The target is the putative chloroplastic GTP diphosphokinase RSH1 from Pentapetalae: MSSREFVDTITRDLLGSRVFVFTPGGEIKHLPKGATVIDYAYMIHTEIGNKMVAAKVNGNLVSPLHVLANAEVVEIITYNIVY

The starting antibody Fv, with residues prefixed H: or L: (the target's go unprefixed) and numbered sequentially along each chain: VH: EVQLVESGGGLIQPGGSLRLSCAASGLNFEKNTYSWVRQAPGKGLEWVSVIFYLGNTGYADSVKGRFTISRDNSKNTLYLQMNSLRAEDTAVYYCARLGEYDQSWGQGTLVTVSS VL: DIQMTQSPSSLSASVGDRVTITCQASQDISKLLNWYQQKPGKAPKLLIYDASNLQTGVPSRFSGSGSGTDFTFTISSLQPEDIATYYCQQTIGLPGTFGQGTRLEIK

Structure prediction before any mutation:
Amino acid sequence: MSSREFVDTITRDLLGSRVFVFTPGGEIKHLPKGATVIDYAYMIHTEIGNKMVAAKVNGNLVSPLHVLANAEVVEIITYNIVY
Amino acid sequence: EVQLVESGGGLIQPGGSLRLSCAASGLNFEKNTYSWVRQAPGKGLEWVSVIFYLGNTGYADSVKGRFTISRDNSKNTLYLQMNSLRAEDTAVYYCARLGEYDQSWGQGTLVTVSS
Amino acid sequence: DIQMTQSPSSLSASVGDRVTITCQASQDISKLLNWYQQKPGKAPKLLIYDASNLQTGVPSRFSGSGSGTDFTFTISSLQPEDIATYYCQQTIGLPGTFGQGTRLEIK
Repeated sequence: MSSREFVDTITRDLLGSRVFVFTPGGEIKHLPKGATVIDYAYMIHTEIGNKMVAAKVNGNLVSPLHVLANAEVVEIITYNIVY
Repeated sequence: EVQLVESGGGLIQPGGSLRLSCAASGLNFEKNTYSWVRQAPGKGLEWVSVIFYLGNTGYADSVKGRFTISRDNSKNTLYLQMNSLRAEDTAVYYCARLGEYDQSWGQGTLVTVSS
Repeated sequence: DIQMTQSPSSLSASVGDRVTITCQASQDISKLLNWYQQKPGKAPKLLIYDASNLQTGVPSRFSGSGSGTDFTFTISSLQPEDIATYYCQQTIGLPGTFGQGTRLEIK
């Protein structure tokens, strides 16, 4: 294994430890791989996590336990929203 | 093989406190989300509390302010601290890893709150 | 708070019968509904997730359908080992709420 191959392998492992998602406005957010939508809500802001009542991923309602995947569009719905 | 084993249940008087433990094995404990679910004798299931991978927590309204979920990653152990216990808290308490698509449950530990 | 109502509360059926249990949510939960089997003295076991998806290792006689507020769980041909209480659970909220359960017995 060459030094370059070793570095590339380590880099891929480190990049594989993160997941990225989009806000509805198109902003990119990064989290550890395995993070859920509720983890995402709290990363945005503690108050948003505390007020979350639902989440949408790519326009579809998901469980708070939904594990994020790369390139998902994540919308957090807070308790000031009726329905 | 994933195993979850609860302990710490018993008989306690109203107003008392009790701490439940859940020892986990066969998984990467730190990188998982865990829940407590309880079942009163002869009754249905009630989700009590959750601790997420990144440390955030959630509680049922019936226990909020009285119960605290926590974990110790170095001991692969989940906890439920129960304070100000009431008769309606009498139940079998299960610890569980409740993923969307795969789940692991312990065998349960009985908590009885009675005079 | 989202309430889940199961029907019937109990039922008795013969081996080979088709068994149907329903679950109604107090509001639209999309397809975010699980079905569990709980045998006496045991922890619940996930059978069906997201209304209709069969969990790995669960026999094909079990199925689920529905979306929105009305959901159905079916055992196509009842077997003796299916004696249990069955629960639905909404998974849109945190924590999710369970139906009251349906006790299934063999005649």

All structures and binding outcomes here are computed, not measured.

H:Asn56, in CDR-H2, rests against Tyr42. Is phenylalanine in its place a help, a hindrance, or neither? A predicted hindrance, so the starting design remains our reference, the best so far. The variant cannot be placed reliably, but an aromatic ring may be too bulky beside Tyr42.

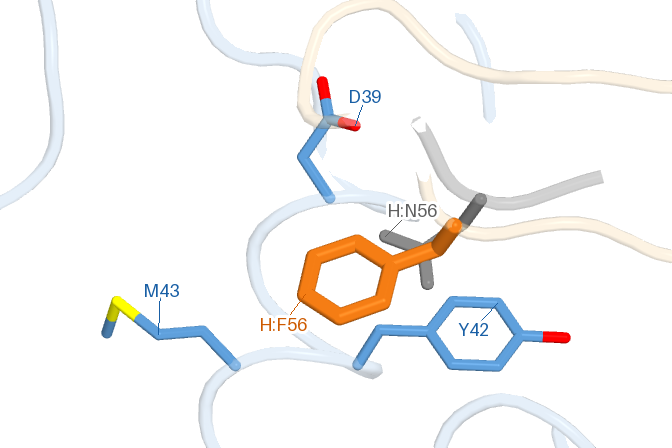
Phenylalanine (orange) in place of H:Asn56 (gray), with target residues Asp39, Tyr42 and Met43 in blue. Dashes in these pictures mark polar contacts in a single prediction; the description keeps to bonds found in a majority of the models.

H:Tyr53, in the same loop, touches Pro32 and Gly34. What is your call on lysine in its place: keep, cut, or indifferent? Keep; predicted binding improves greatly, and this becomes the reference. Lysine hydrogen-bonds to the Gly34 backbone and lies against Thr36. Elsewhere, H:Thr33 and H:Leu98 meet Leu65 as H:Trp47 leaves it, H:Phe52 trades Thr36 for Tyr42, and L:Thr91 loses its backbone hydrogen bond to Ser63. A slender, flexible donor probably suits the exposed target backbone, though the wider rearrangement may contribute.

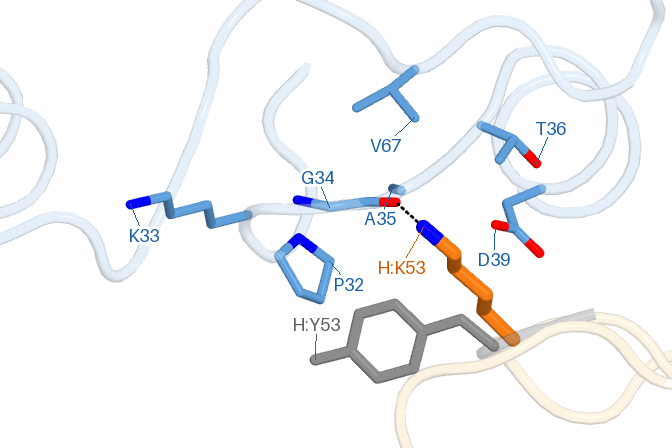
Lysine in place of H:Tyr53, with target residues including Pro32, Gly34, Thr36 and Asp39.

L:Leu94, in CDR-L3, contacts Ile38 and Pro64. Would tyrosine in its place leave the antibody binding any differently? Yes, far more weakly in the prediction, so leucine stays. No dependable complex emerges; perhaps this nonpolar patch cannot accommodate the larger ring.

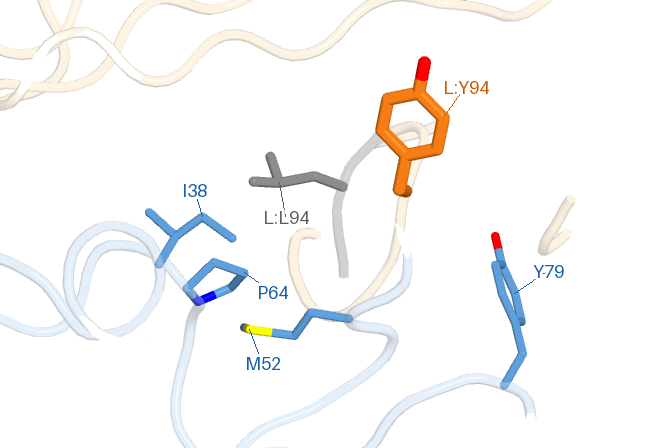
Tyrosine in place of L:Leu94, overlaid on the reference pose beside Ile38, Met52, Pro64 and Tyr79.

Now take glycine in place of H:Asn56, isoleucine in place of H:Thr57 and proline in place of L:Leu94. The asparagine leans on Tyr42, the threonine grazes Tyr42 and Asn50, and the leucine meets Ile38 and Pro64. Is binding tightened or loosened? Tightened, by the look of the model, and all three enter the reference. H:Gly56 only brushes Tyr42, the H:Ile57 backbone hydrogen-bonds to it, and L:Pro94 keeps Pro64 but releases Ile38. Glycine may let the neighbouring backbone approach Tyr42, but no single substitution can take the credit.

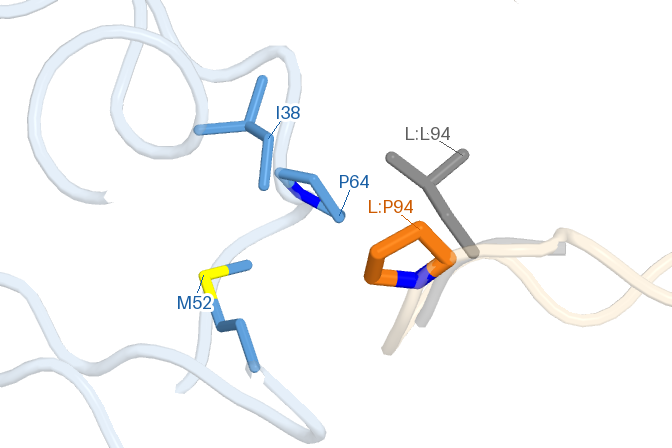
Proline in place of L:Leu94, with Ile38, Met52 and Pro64.

H:Lys53 now hydrogen-bonds to the Gly34 backbone, touches Thr36, and bonds through its own backbone to Asp39. Suppose serine stood in its place: would this be a poorer binder? Yes, a much poorer one is predicted, and lysine stays. Serine merely skims Asp39 and is probably too short to reach Gly34.

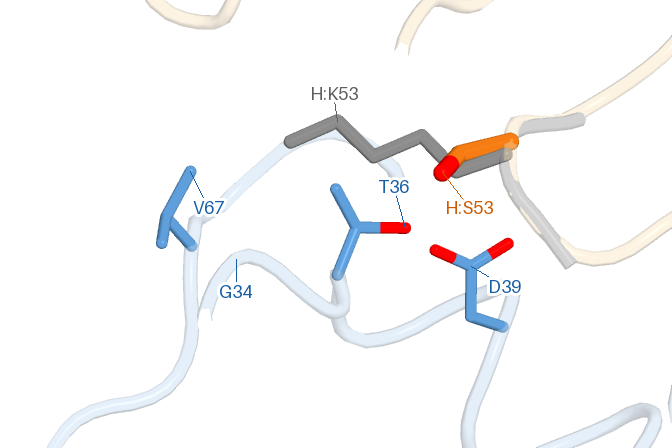
Serine in place of H:Lys53, with Gly34, Thr36, Asp39 and Val67.

Is complex formation favoured or disfavoured by arginine in place of H:Lys53, at that same junction of Gly34, Thr36 and Asp39? Disfavoured, as computed, so the reference holds. Arginine touches Gly34 but lacks lysine's hydrogen bonds. Length and positive charge seem insufficient: the broad guanidinium group may not fit where a compact amine does.

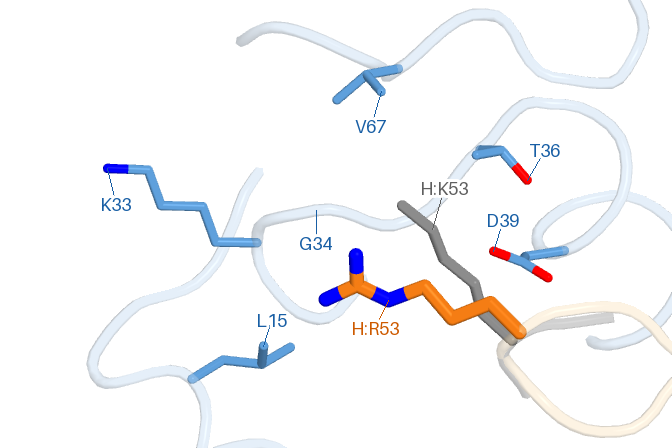
Arginine in place of H:Lys53, with target residues including Lys33, Gly34, Thr36 and Asp39.

In CDR-L1, L:Ser30 sits against Leu61. What is your verdict on arginine in its place: help, hindrance, or neither? A hindrance to predicted binding, and serine is retained. Arginine still meets Leu61, but L:Pro94 loses Pro64, suggesting that the longer side chain nudges the light chain out of position.

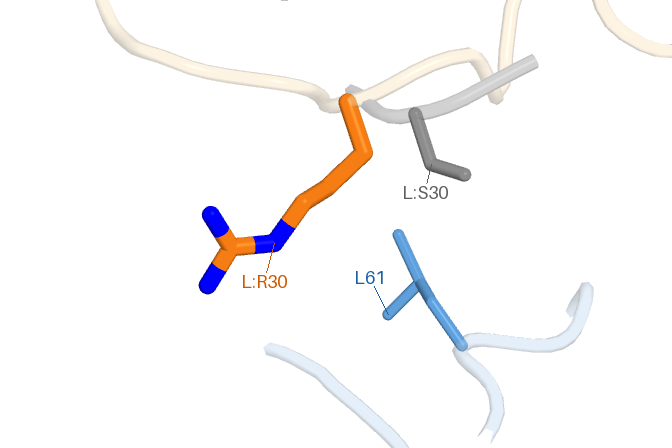
Arginine in place of L:Ser30, beside Leu61.

H:Gly56 makes only glancing contact with Tyr42. Leucine in its place: keep, cut, or indifferent? Cut; modelled binding worsens sharply. There is no trustworthy structure to inspect, but together with the phenylalanine result, this suggests little room for bulk here.

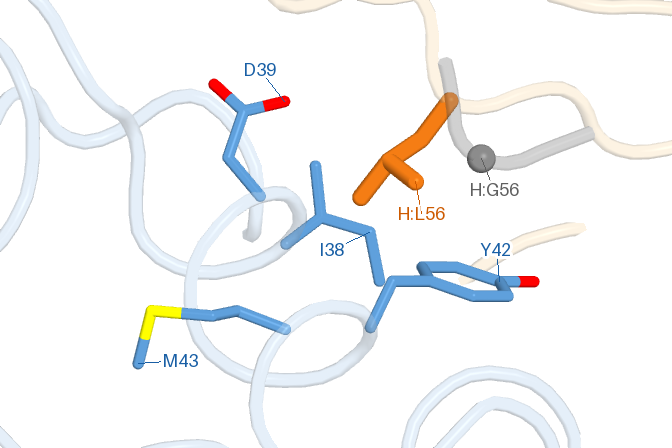
Leucine in place of H:Gly56, with Ile38, Asp39, Tyr42 and Met43.

Next door, H:Ile57 hydrogen-bonds to Tyr42 through its backbone. Would histidine in its place make the antibody bind any differently? No, essentially no differently in the prediction, so the reference keeps isoleucine. Histidine makes the same bond, and since the main chain supplies it, the side chain probably matters little between these two.

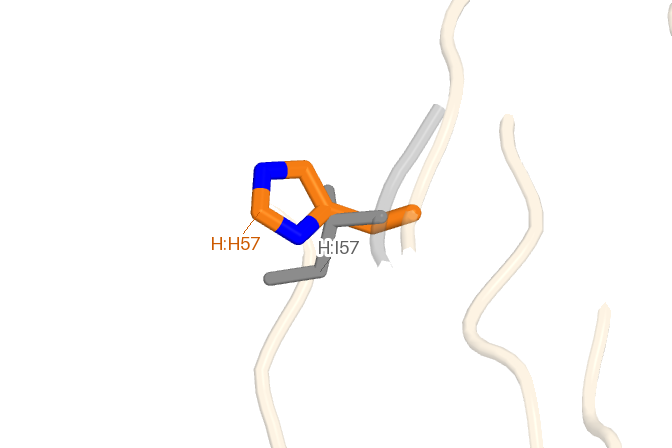
Histidine in place of H:Ile57, with no target residue near enough to be drawn.

H:Leu54, also in CDR-H2, nestles against Pro32 and Asp39, and its backbone hydrogen-bonds to Asp39. With isoleucine in its place, is binding tightened or loosened? Greatly loosened, by the look of the prediction, and leucine stays. The binding arrangement becomes uncertain. These residues are equal in size, so shape is the likely cause: isoleucine branches nearer the backbone and may disturb its approach to Asp39.

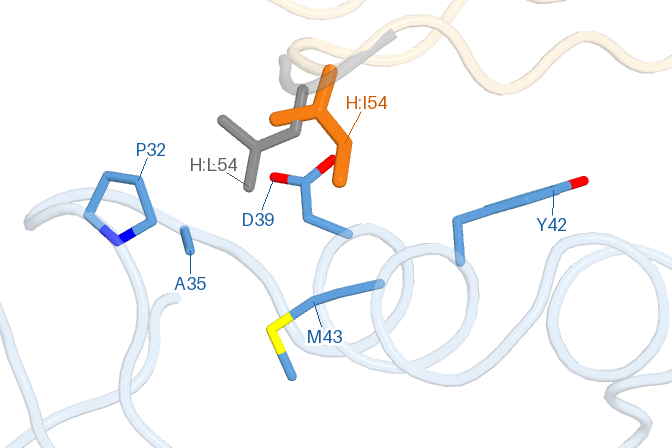
Isoleucine in place of H:Leu54, with Pro32, Ala35, Asp39, Tyr42 and Met43.

Suppose we have alanine in place of H:Gly56, aspartate in place of H:Ile57 and tyrosine in place of H:Leu98. The glycine brushes Tyr42, the isoleucine backbone bonds to it, and the leucine, in CDR-H3, touches Leu65. Would this be a poorer binder? Yes, far poorer as computed, and none is adopted. No reliable complex shows why. Crowding at H:56 or H:98 is plausible, as is a poorly placed charge at H:57, but we cannot separate them.

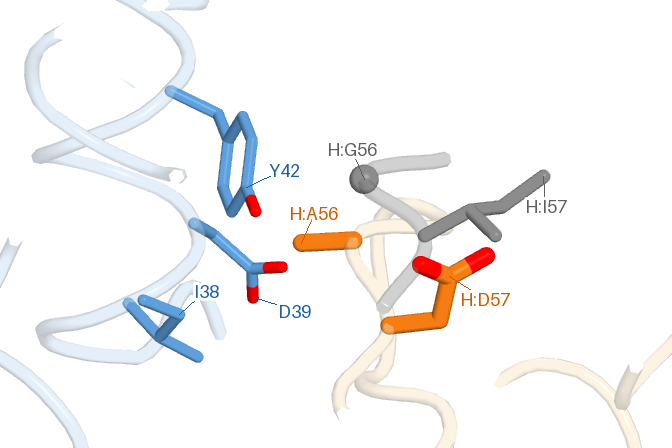
Alanine in place of H:Gly56 and aspartate in place of H:Ile57, with Ile38, Asp39 and Tyr42.

Return to H:Leu54, lying against Pro32 and the acidic Asp39. Is complex formation favoured or disfavoured by lysine in its place? Strongly disfavoured in the model, leaving the reference unchanged. Lysine's contacts cannot be read with confidence. Any attraction to Asp39 apparently fails to make up for leucine's particular nonpolar shape.

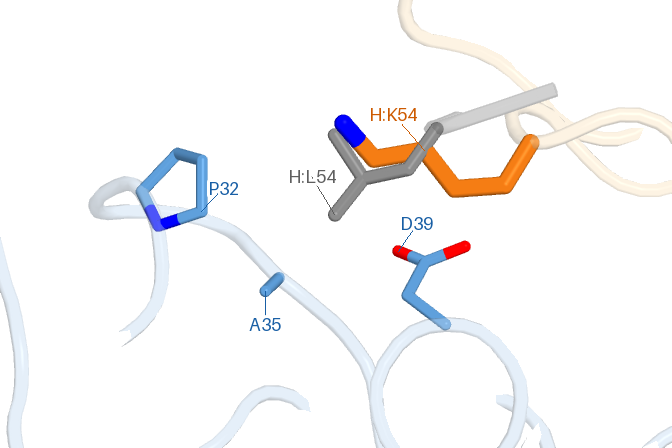
Lysine in place of H:Leu54, with Pro32, Ala35 and Asp39.

What about leucine in place of L:Ser30, which touches Leu61: a help, a hindrance, or neither? A large predicted hindrance, so serine stays. Leucine keeps the Leu61 contact and L:Ile92 gains Val53, but L:Leu32 loses Leu61 and Val62, and H:Leu98 loses Leu65. As with arginine, a larger residue here seems to unseat packing elsewhere.

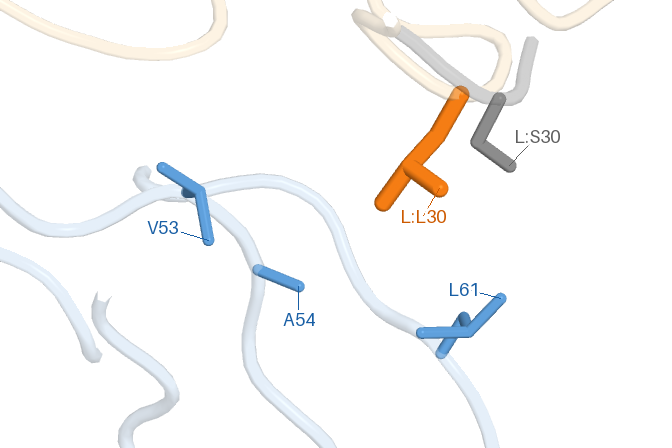
Leucine in place of L:Ser30, with the reference overlaid on the variant's pose beside Val53, Ala54 and Leu61.

H:Phe52, in CDR-H2, lies among Ile38, Tyr42 and Leu65. Your call on tyrosine in its place: keep, cut, or indifferent? Keep; predicted binding improves, and this becomes the reference. Tyrosine touches the same residues, so the contacts do not explain the gain.

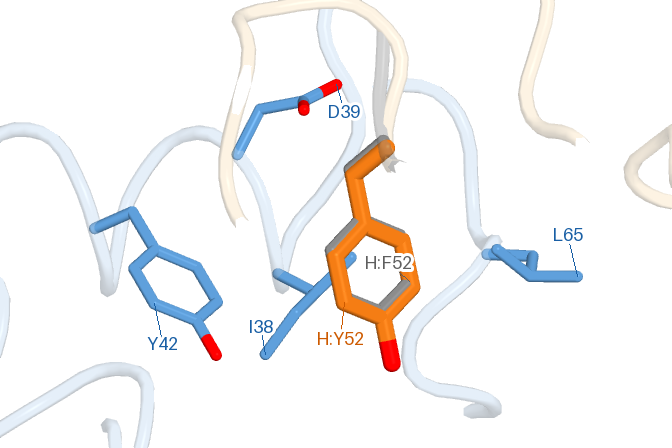
Tyrosine in place of H:Phe52, with Ile38, Asp39, Tyr42 and Leu65.

Consider glutamine in place of H:Lys53, tryptophan in place of H:Leu54 and isoleucine in place of H:Glu100. The lysine engages Gly34, Thr36 and Asp39, and the leucine Pro32 and Asp39. The glutamate, in CDR-H3, lies along Leu65, His66 and Val67, hydrogen-bonding to His66 and the Val67 backbone. Would this variant bind any differently? Yes, far more weakly by prediction, and all three are dropped. It has no dependable placement on the target. Lost hydrogen bonds and tryptophan's bulk could each contribute, but the blame cannot be apportioned.

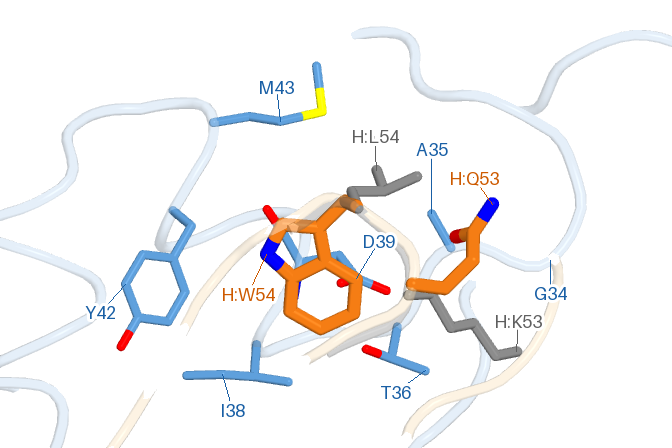
Tryptophan in place of H:Leu54 and glutamine in place of H:Lys53, overlaid on the reference pose near Gly34, Thr36, Asp39 and Tyr42.

The best design overall, predicted to bind far better than the start and modelled with confidence, carries H:Tyr52, H:Lys53, H:Gly56, H:Ile57 and L:Pro94: VH: EVQLVESGGGLIQPGGSLRLSCAASGLNFEKNTYSWVRQAPGKGLEWVSVIYKLGGIGYADSVKGRFTISRDNSKNTLYLQMNSLRAEDTAVYYCARLGEYDQSWGQGTLVTVSS VL: DIQMTQSPSSLSASVGDRVTITCQASQDISKLLNWYQQKPGKAPKLLIYDASNLQTGVPSRFSGSGSGTDFTFTISSLQPEDIATYYCQQTIGPPGTFGQGTRLEIK

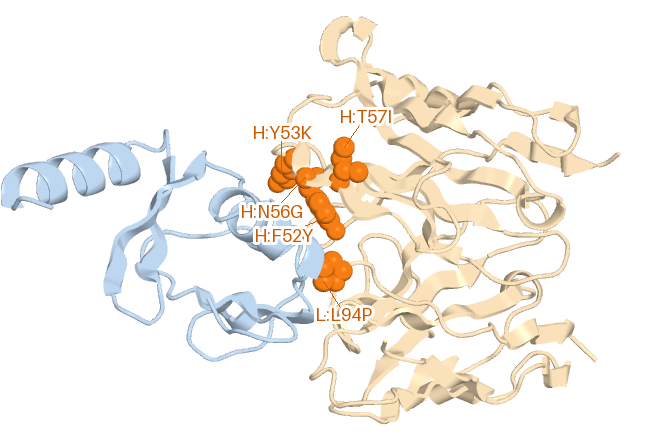
The final complex, with the target pale blue, the antibody pale orange and side chains that differ from the start as orange spheres.

So what does this target want? Along the stretch from Pro32 to Tyr42, the predictions favour a closely fitted CDR-H2: tyrosine at H:52 against Ile38, Tyr42 and Leu65, lysine at H:53 reaching the Gly34 backbone, and leucine at H:54 against Pro32 and Asp39. They favour H:Gly56, H:Ile57 and L:Pro94 as a set, with histidine serving equally at H:57, where the backbone bonds to Tyr42.

The largely nonpolar loop from Leu61 to Val67 carries most of the remaining modelled interface. H:Thr33 and H:Leu98 cover Leu65, H:Glu100 hydrogen-bonds to His66 and Val67, L:Leu32 and L:Ile92 meet Leu61, and L:Pro94 touches Pro64 and nearby Met52, though none of these residues is tested alone. Beside them, the predictions prefer a small serine at L:30. They disfavour bulk at L:30 and H:56, tyrosine at L:94, and even such close relatives as arginine at H:53 and isoleucine at H:54.